The target was ribonuclease H from Anaerobutyricum, possibly a single domain of the protein. The site comprised strand residues and neighbouring helix and loop positions, with both acidic and hydrophobic side chains.

Target sequence: MEVHIYIGTDSKAPRVQPRKYGYVLACTLKGKLATKQGFKETTGTYNRATLEAITEAVARVVKPSEIHIHTENVLILTMLEENLDRWEQNGYVTTKGEPVANGDLWKQLKEKAGENLLLSEPGKHEYSMWIQEQLKRVTTNC

Starting nanobody (VHH) sequence: DVQLQASGGGSVQAGGSLRLSCVASQNSIRFLSMGWYRQVPGSQRERVALILSRNIEYAGSVEGRFTISRDNAKNSIYLQMNNLKPEDSAVYYCRAARSREYWGQGTQVTVSS

In silico complex, binder last:
Amino acid sequence: MEVHIYIGTDSKAPRVQPRKYGYVLACTLKGKLATKQGFKETTGTYNRATLEAITEAVARVVKPSEIHIHTENVLILTMLEENLDRWEQNGYVTTKGEPVANGDLWKQLKEKAGENLLLSEPGKHEYSMWIQEQLKRVTTNC
Amino acid sequence: DVQLQASGGGSVQAGGSLRLSCVASQNSIRFLSMGWYRQVPGSQRERVALILSRNIEYAGSVEGRFTISRDNAKNSIYLQMNNLKPEDSAVYYCRAARSREYWGQGTQVTVSS
């Protein structure tokens, strides 16, 4: 089964701060597009928020699937492609033996992915603007 | 850098059989997804058979006639194609993926009436 996950955040600032993120899961069922979505608030870096969004979306995939992850966060996608398998084998440590940044979430992502294939799709995507508009609408009642 | 070498195509009469092979150039990568796709000129590439982890899926048009298999020691996959029909004529591509996907160059299958 082919599944597409589209990621967005309200800020790309690298510092730890309150953030909003959203995702869209999309697949074609019997020739028709089916989608799911989620929006949440969190506190963390841009990379951590991106990784939270990916992990939550992947956890909602119920059948073994080829999952295409669309995000502008090239660093996260590079780590997914080039580092995650090695980190799983070495206990999520750097070459200097220090814990990998966000190693807790990388471990969760690998566990939630299970039998799913995760593929990287860098750049802006068809839901980029829609997610940004939705994140602006998530406001307080004051 | 992984290269996939596809082979085993050719011309056969309807009702005949062919066996396609695809070998990866590098044995150190354990692929999660390996499969066969086909394309007729002017059409989109379609999935024929897929191994995703321990699950096998076939296109409805080939189920019961085609069998995909995998040899992990040789890092290769095969497609046994039985009871071939003229509609099966296409270029067949193998694909393998772990964190990114790799494609073979294709092998032509031509089935005569």

Residues were numbered sequentially along each chain, not by an antibody scheme. All structures and effects on binding were computed rather than measured. Each mutant was compared with its parent sequence, the best design at that point.

The first mutant carried S99R in CDR3, where the serine had rested against target E81 and hydrogen-bonded to its backbone. Predicted binding deteriorated, and the starting sequence was retained. No reliable binding pose emerged, so the cause was unclear.

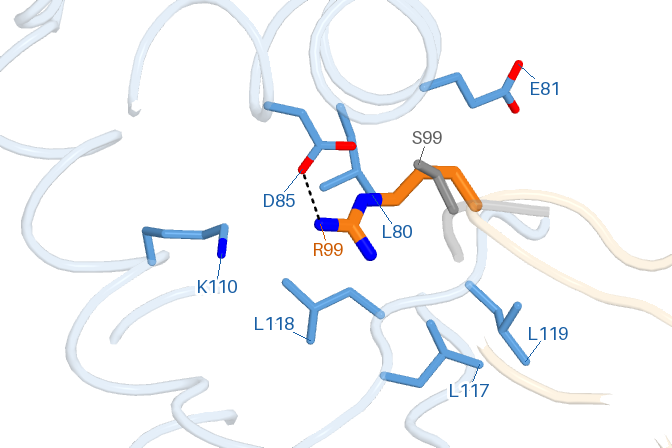
S99R near target E81, D85 and K110, with the old side chain in gray, the new one in orange and target residues in blue. The close-ups each come from a single predicted structure, whose polar contacts are dashed; the text goes by what most predictions agree on, which may be fewer bonds.

L32Q/S53N/S99R combined the same mutation with changes to CDR1 L32, which lay against target L117, and CDR2 S53, which lay against target E115. This was a predicted upgrade and became the parent sequence. Q32 kept the L117 contact and hydrogen-bonded to the target backbone at E115 and N116, while N53 bonded to it at E115. R99 formed a salt bridge with target D85, although near the like-charged K110, and binder A97 eased away from L117. The new backbone bonds may have anchored a pose that accommodated R99, but neither amide was tested alone.

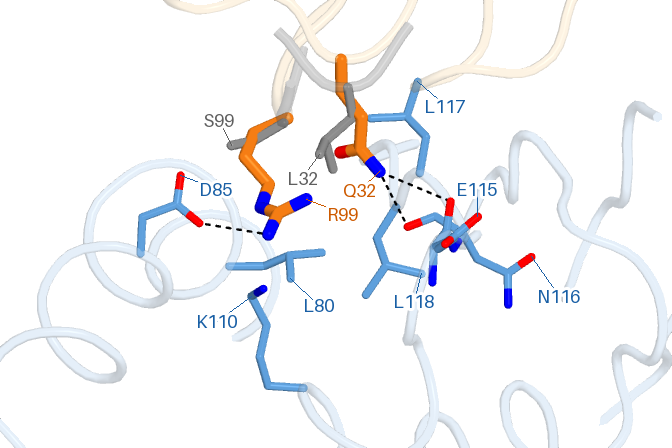
S99R and L32Q with target D85, K110, E115, N116 and L117.

Q32L/N53S/R54G reverted the two amides that bonded to the target backbone and replaced CDR2 R54, which had no stable contact. The model indicated severely impaired binding, and the mutant was discarded. It could not be placed reliably on the target. Because it resembled the S99R single mutant, the result supported an anchoring role for the amides, although a contribution from R54G could not be excluded.

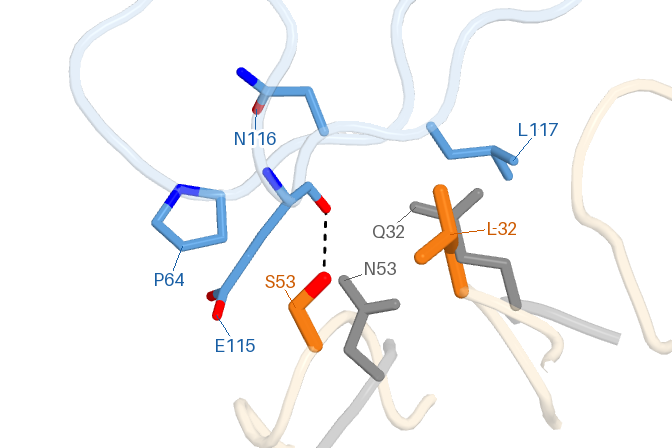
Q32L and N53S with target P64, E115, N116 and L117.

N53G/R98K/R99N altered the asparagine bonded to the backbone of target E115 and two CDR3 arginines that paired with target D85. This mutant was expected to bind about as avidly as the parent sequence, which was retained. K98 preserved the salt bridge, N99 lay against E81 and hydrogen-bonded to D85, and G53 made no lasting contact. Target D85 apparently accepted other polar partners, and the N53 bond seemed dispensable in this combination.

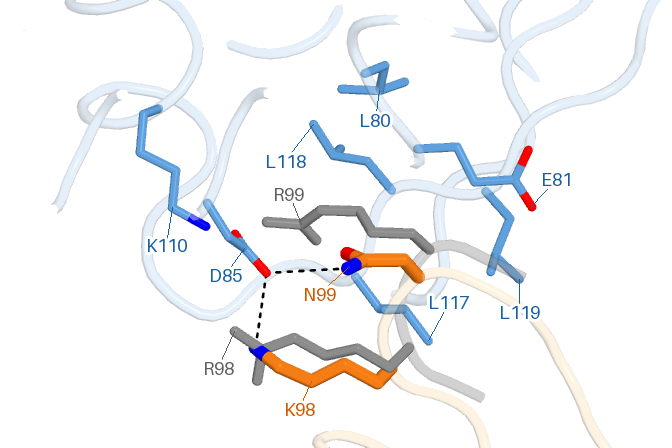
R99N and R98K with target E81, D85 and K110.

E57W replaced a CDR2 glutamate that only grazed target M1. Predicted binding held steady, and the mutation was not kept. The tryptophan found no consistent partner, suggesting that this position lay too far out for a large ring to bury useful surface.

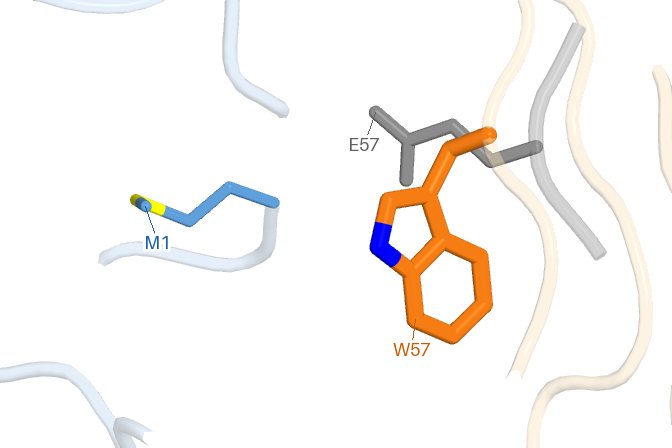
E57W with target M1.

A97I enlarged a CDR3 alanine that lightly brushed target L117 and L119. It was a large downgrade in computed binding and was rejected. No dependable pose was obtained. Although isoleucine generally suits a leucine surface, its branched side chain probably needed more room than this position offered.

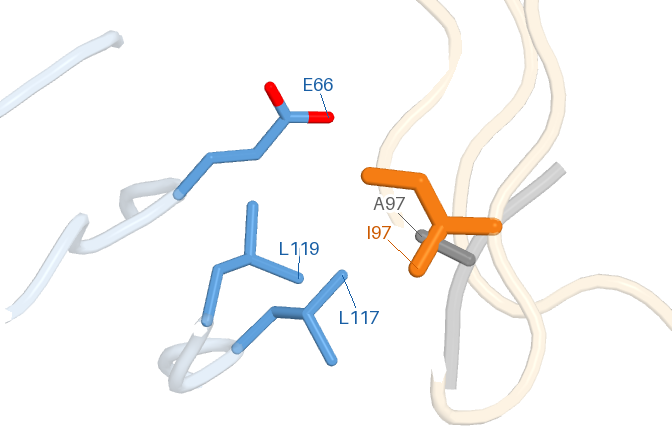
A97I with target E66, L117 and L119.

Q32L/S33G/L52E changed the glutamine bonded to the target's E115–N116 backbone, a CDR1 serine bonded to target E66 and a CDR2 leucine resting on target S65. Modelling returned greatly impaired binding, so the parent sequence stood. The binder had no well-defined position on the target. Leucine could not make the glutamine's side-chain hydrogen bonds, and E52 may have been repelled by target E66, but these effects were not separated.

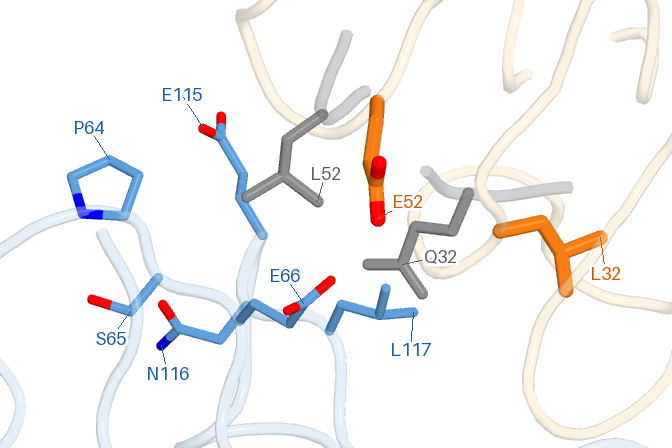
Q32L and L52E with target S65, E66, E115, N116 and L117.

E101Q neutralized a CDR3 glutamate that sat close to the similarly charged target E121. The mutant was predicted to bind about as well as the parent sequence and was not carried forward. Q101 settled against target L119. The lack of benefit suggested that the original repulsion had cost little, perhaps because solvent screened it.

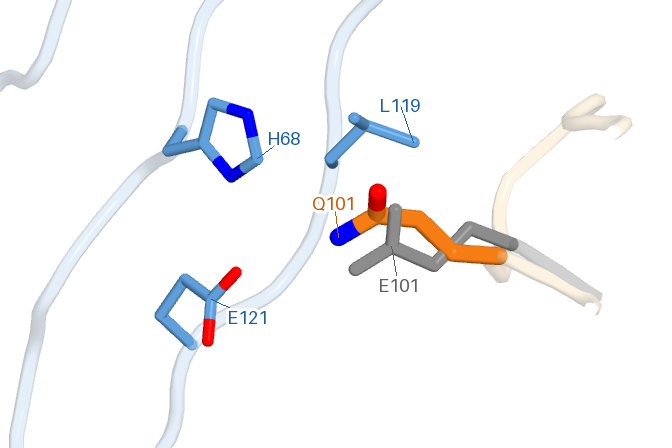
E101Q with target H68, L119 and E121.

R30K/L52M changed a CDR1 arginine with no persistent contact and the leucine on target S65. Predicted binding improved, and this mutant became the parent sequence. K30 remained unengaged, whereas M52 reached both P64 and S65 of the target. Elsewhere, binder R99 gained contact with target L80 and a backbone-to-backbone hydrogen bond with S120, while binder L50 lost contact with target E66. The flexible methionine may have let the binder seat more closely, although its effect was not isolated from that of R30K.

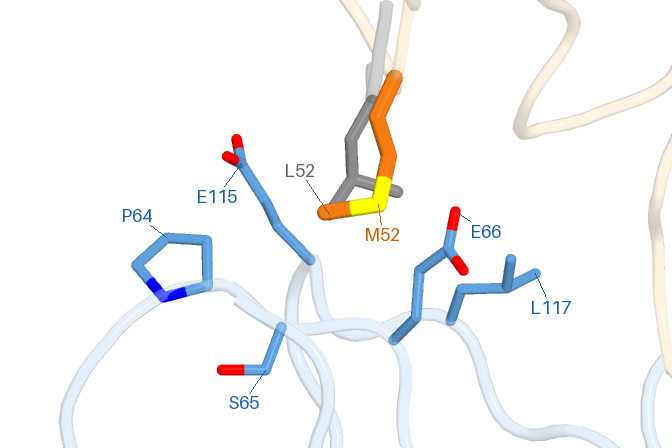
L52M with target P64, S65, E66 and L117.

R99T shortened the arginine that lay across target L80 and E81, paired with D85 and hydrogen-bonded to the backbone at L80 and S120. This amounted to a downgrade in modelled binding, and arginine was retained. T99 still touched L80 and E81 and bonded to the E81 backbone, but the links to D85 and S120 were gone. Threonine was probably too short to reach D85, which both arginine and asparagine had engaged.

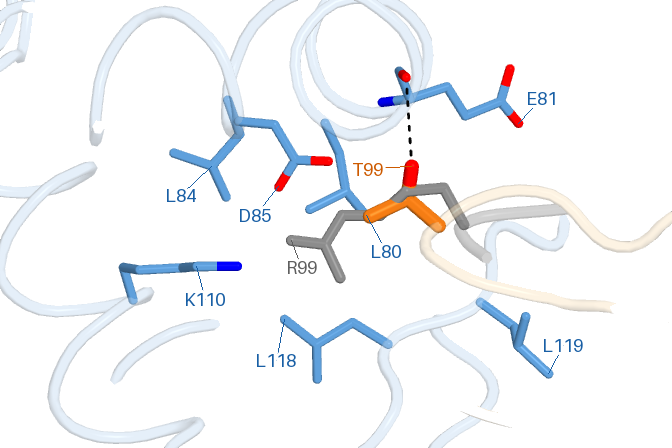
R99T with target L80, E81, D85 and L118.

Q32V/R95S/R98K replaced the backbone-binding glutamine and two CDR3 arginines, of which R95 formed a salt bridge with target E66 and R98 with target D85. The prediction showed sharply impaired binding, and the mutant was dropped. No credible pose was found. Since R98K had been tolerated in an earlier combination, loss of Q32, R95 or both was the likelier cause.

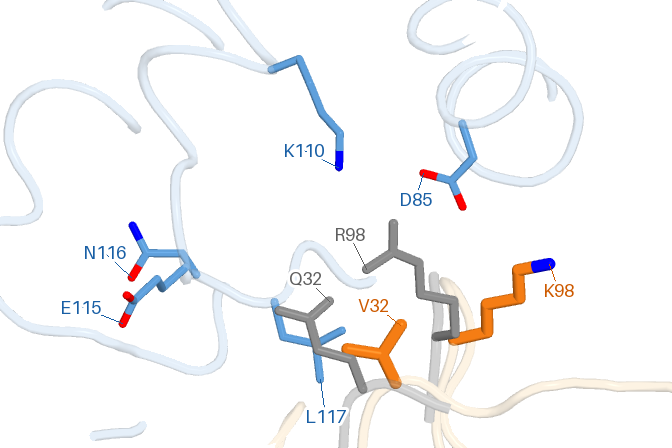
R98K and Q32V with target D85, K110, E115, N116 and L117.

S33A removed the hydroxyl that hydrogen-bonded to target E66. The mutant was expected to bind more avidly than the parent sequence and replaced it. A33 only skimmed target L117, but binder A97 now rested firmly against that leucine. A hydroxyl at an interface must shed water, and its bond may not have repaid that cost where binder R95 already engaged E66. The smaller residue may also have allowed a closer fit around L117.

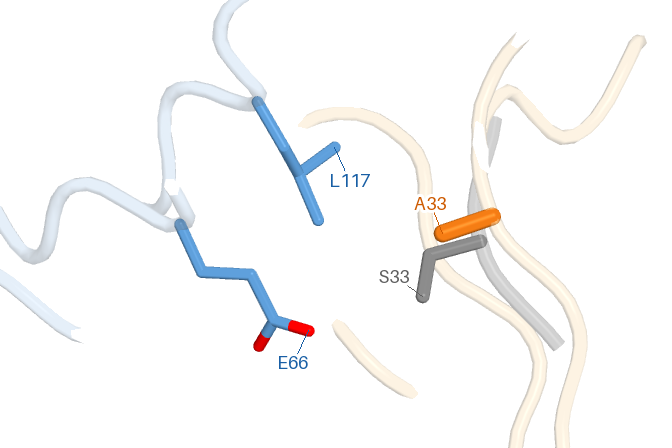
S33A with target E66 and L117.

Q32R/R100G/E101L changed the glutamine at the target's E115–N116 loop, a CDR3 arginine that lay on target E81 and formed a salt bridge with it, and the glutamate near target E121. The combination was a major predicted downgrade and was not adopted. Its placement on the target was uncertain. Arginine may have fitted poorly at position 32, and glycine may have loosened CDR3 while giving up the E81 contact, but no single mutation could be held responsible.

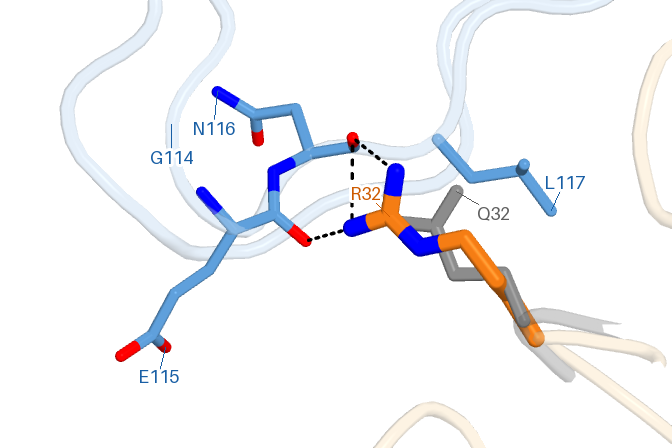
Q32R with target G114, E115, N116 and L117.

R99Y put an aromatic ring in place of the arginine that touched target L80 and E81 and paired with D85 near the positive K110. Computed binding improved, and the mutation was carried forward. Y99 lay against target L80, E81, D85 and L118 and hydrogen-bonded to D85. Its backbone kept the bond to the S120 backbone and made further bonds with L118 and S120, while binder M52 shifted from target S65 to L117. Tyrosine probably filled this space between helix and strand more fully, satisfying D85 without placing a positive charge beside K110.

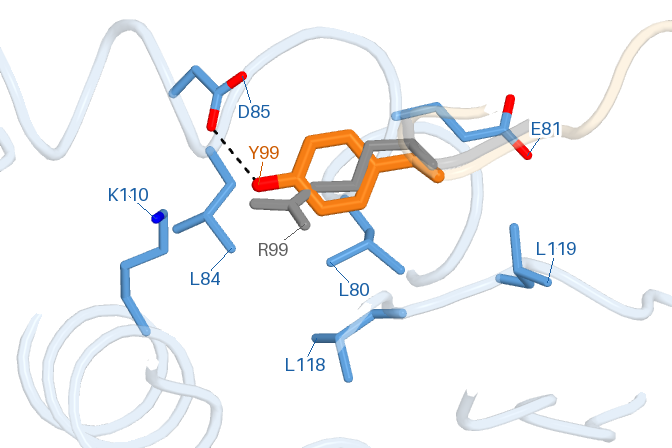
R99Y with target L80, E81, D85, K110 and L118.

R100Y made the same substitution at the adjacent arginine, which rested on target E81. The model gave weaker binding, and the parent sequence was kept. Y100 touched E81 and hydrogen-bonded to it, while binder M52 lost contact with target L117. The local contacts did not clearly explain the decline, although a positive charge may have been preferable beside the acidic helix.

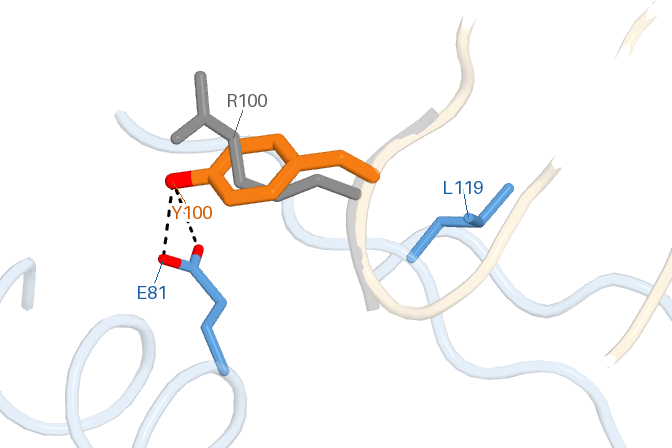
R100Y with target E81 and L119.

R95I/A97W replaced the arginine paired with target E66 and the alanine lying against target L117. This mutant was predicted to bind far less avidly than the parent sequence and was set aside. It yielded no trustworthy pose. Crowding at position 97 would be consistent with A97I, but loss of the salt bridge could also have contributed.

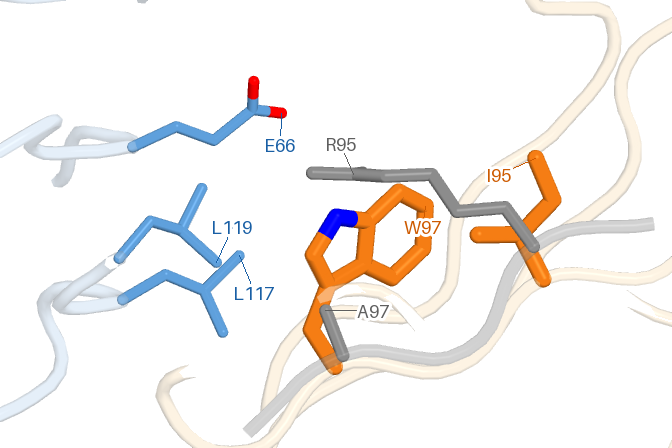
A97W and R95I with target E66, L117 and L119.

The best design overall carried R30K/L32Q/S33A/L52M/S53N/S99Y relative to the starting nanobody. Its predicted binding was far better than at the start, and its interface was modelled with confidence.

Final sequence: DVQLQASGGGSVQAGGSLRLSCVASQNSIKFQAMGWYRQVPGSQRERVALIMNRNIEYAGSVEGRFTISRDNAKNSIYLQMNNLKPEDSAVYYCRAARYREYWGQGTQVTVSS

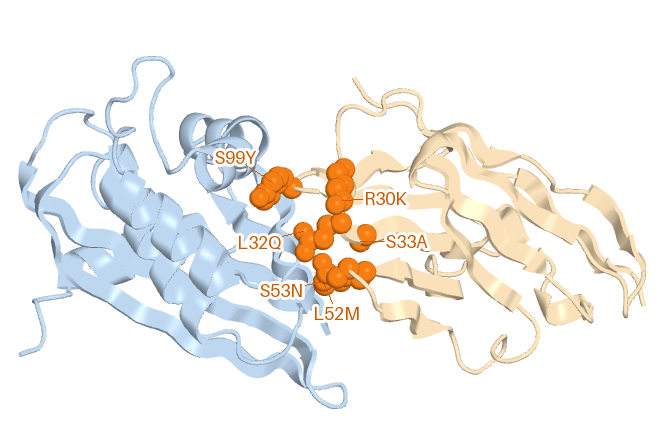
The final complex, with the target in pale blue, the binder in pale orange and side chains that differ from the start as orange spheres.

Overall, the predictions favoured a binder that hydrogen-bonded to the target's backbone, fitted closely around target L117 and met the acidic residues with positive or polar side chains. In CDR1 and CDR2, this meant glutamine at position 32 for the backbone of target E115 and N116, with asparagine at 53 in an apparently less essential role. Alanine was preferred to serine at 33, and methionine at 52 supplied a flexible hydrophobic contact. In CDR3, tyrosine was the preferred residue tried at 99, where it combined a broad contact surface with bonds to target D85, L118 and S120. Position 97 favoured a small alanine, and arginines at 95, 98 and 100 faced target E66, D85 and E81, respectively.

The predictions argued against bulk at binder position 97, threonine at 99 and tyrosine at 100, and against arginine at 99 without the accompanying changes at 32 and 53. Every mutant that removed Q32 or R95 had much poorer predicted binding, although each carried other mutations as well. The substitutions tried at positions 57 and 101 made little predicted difference.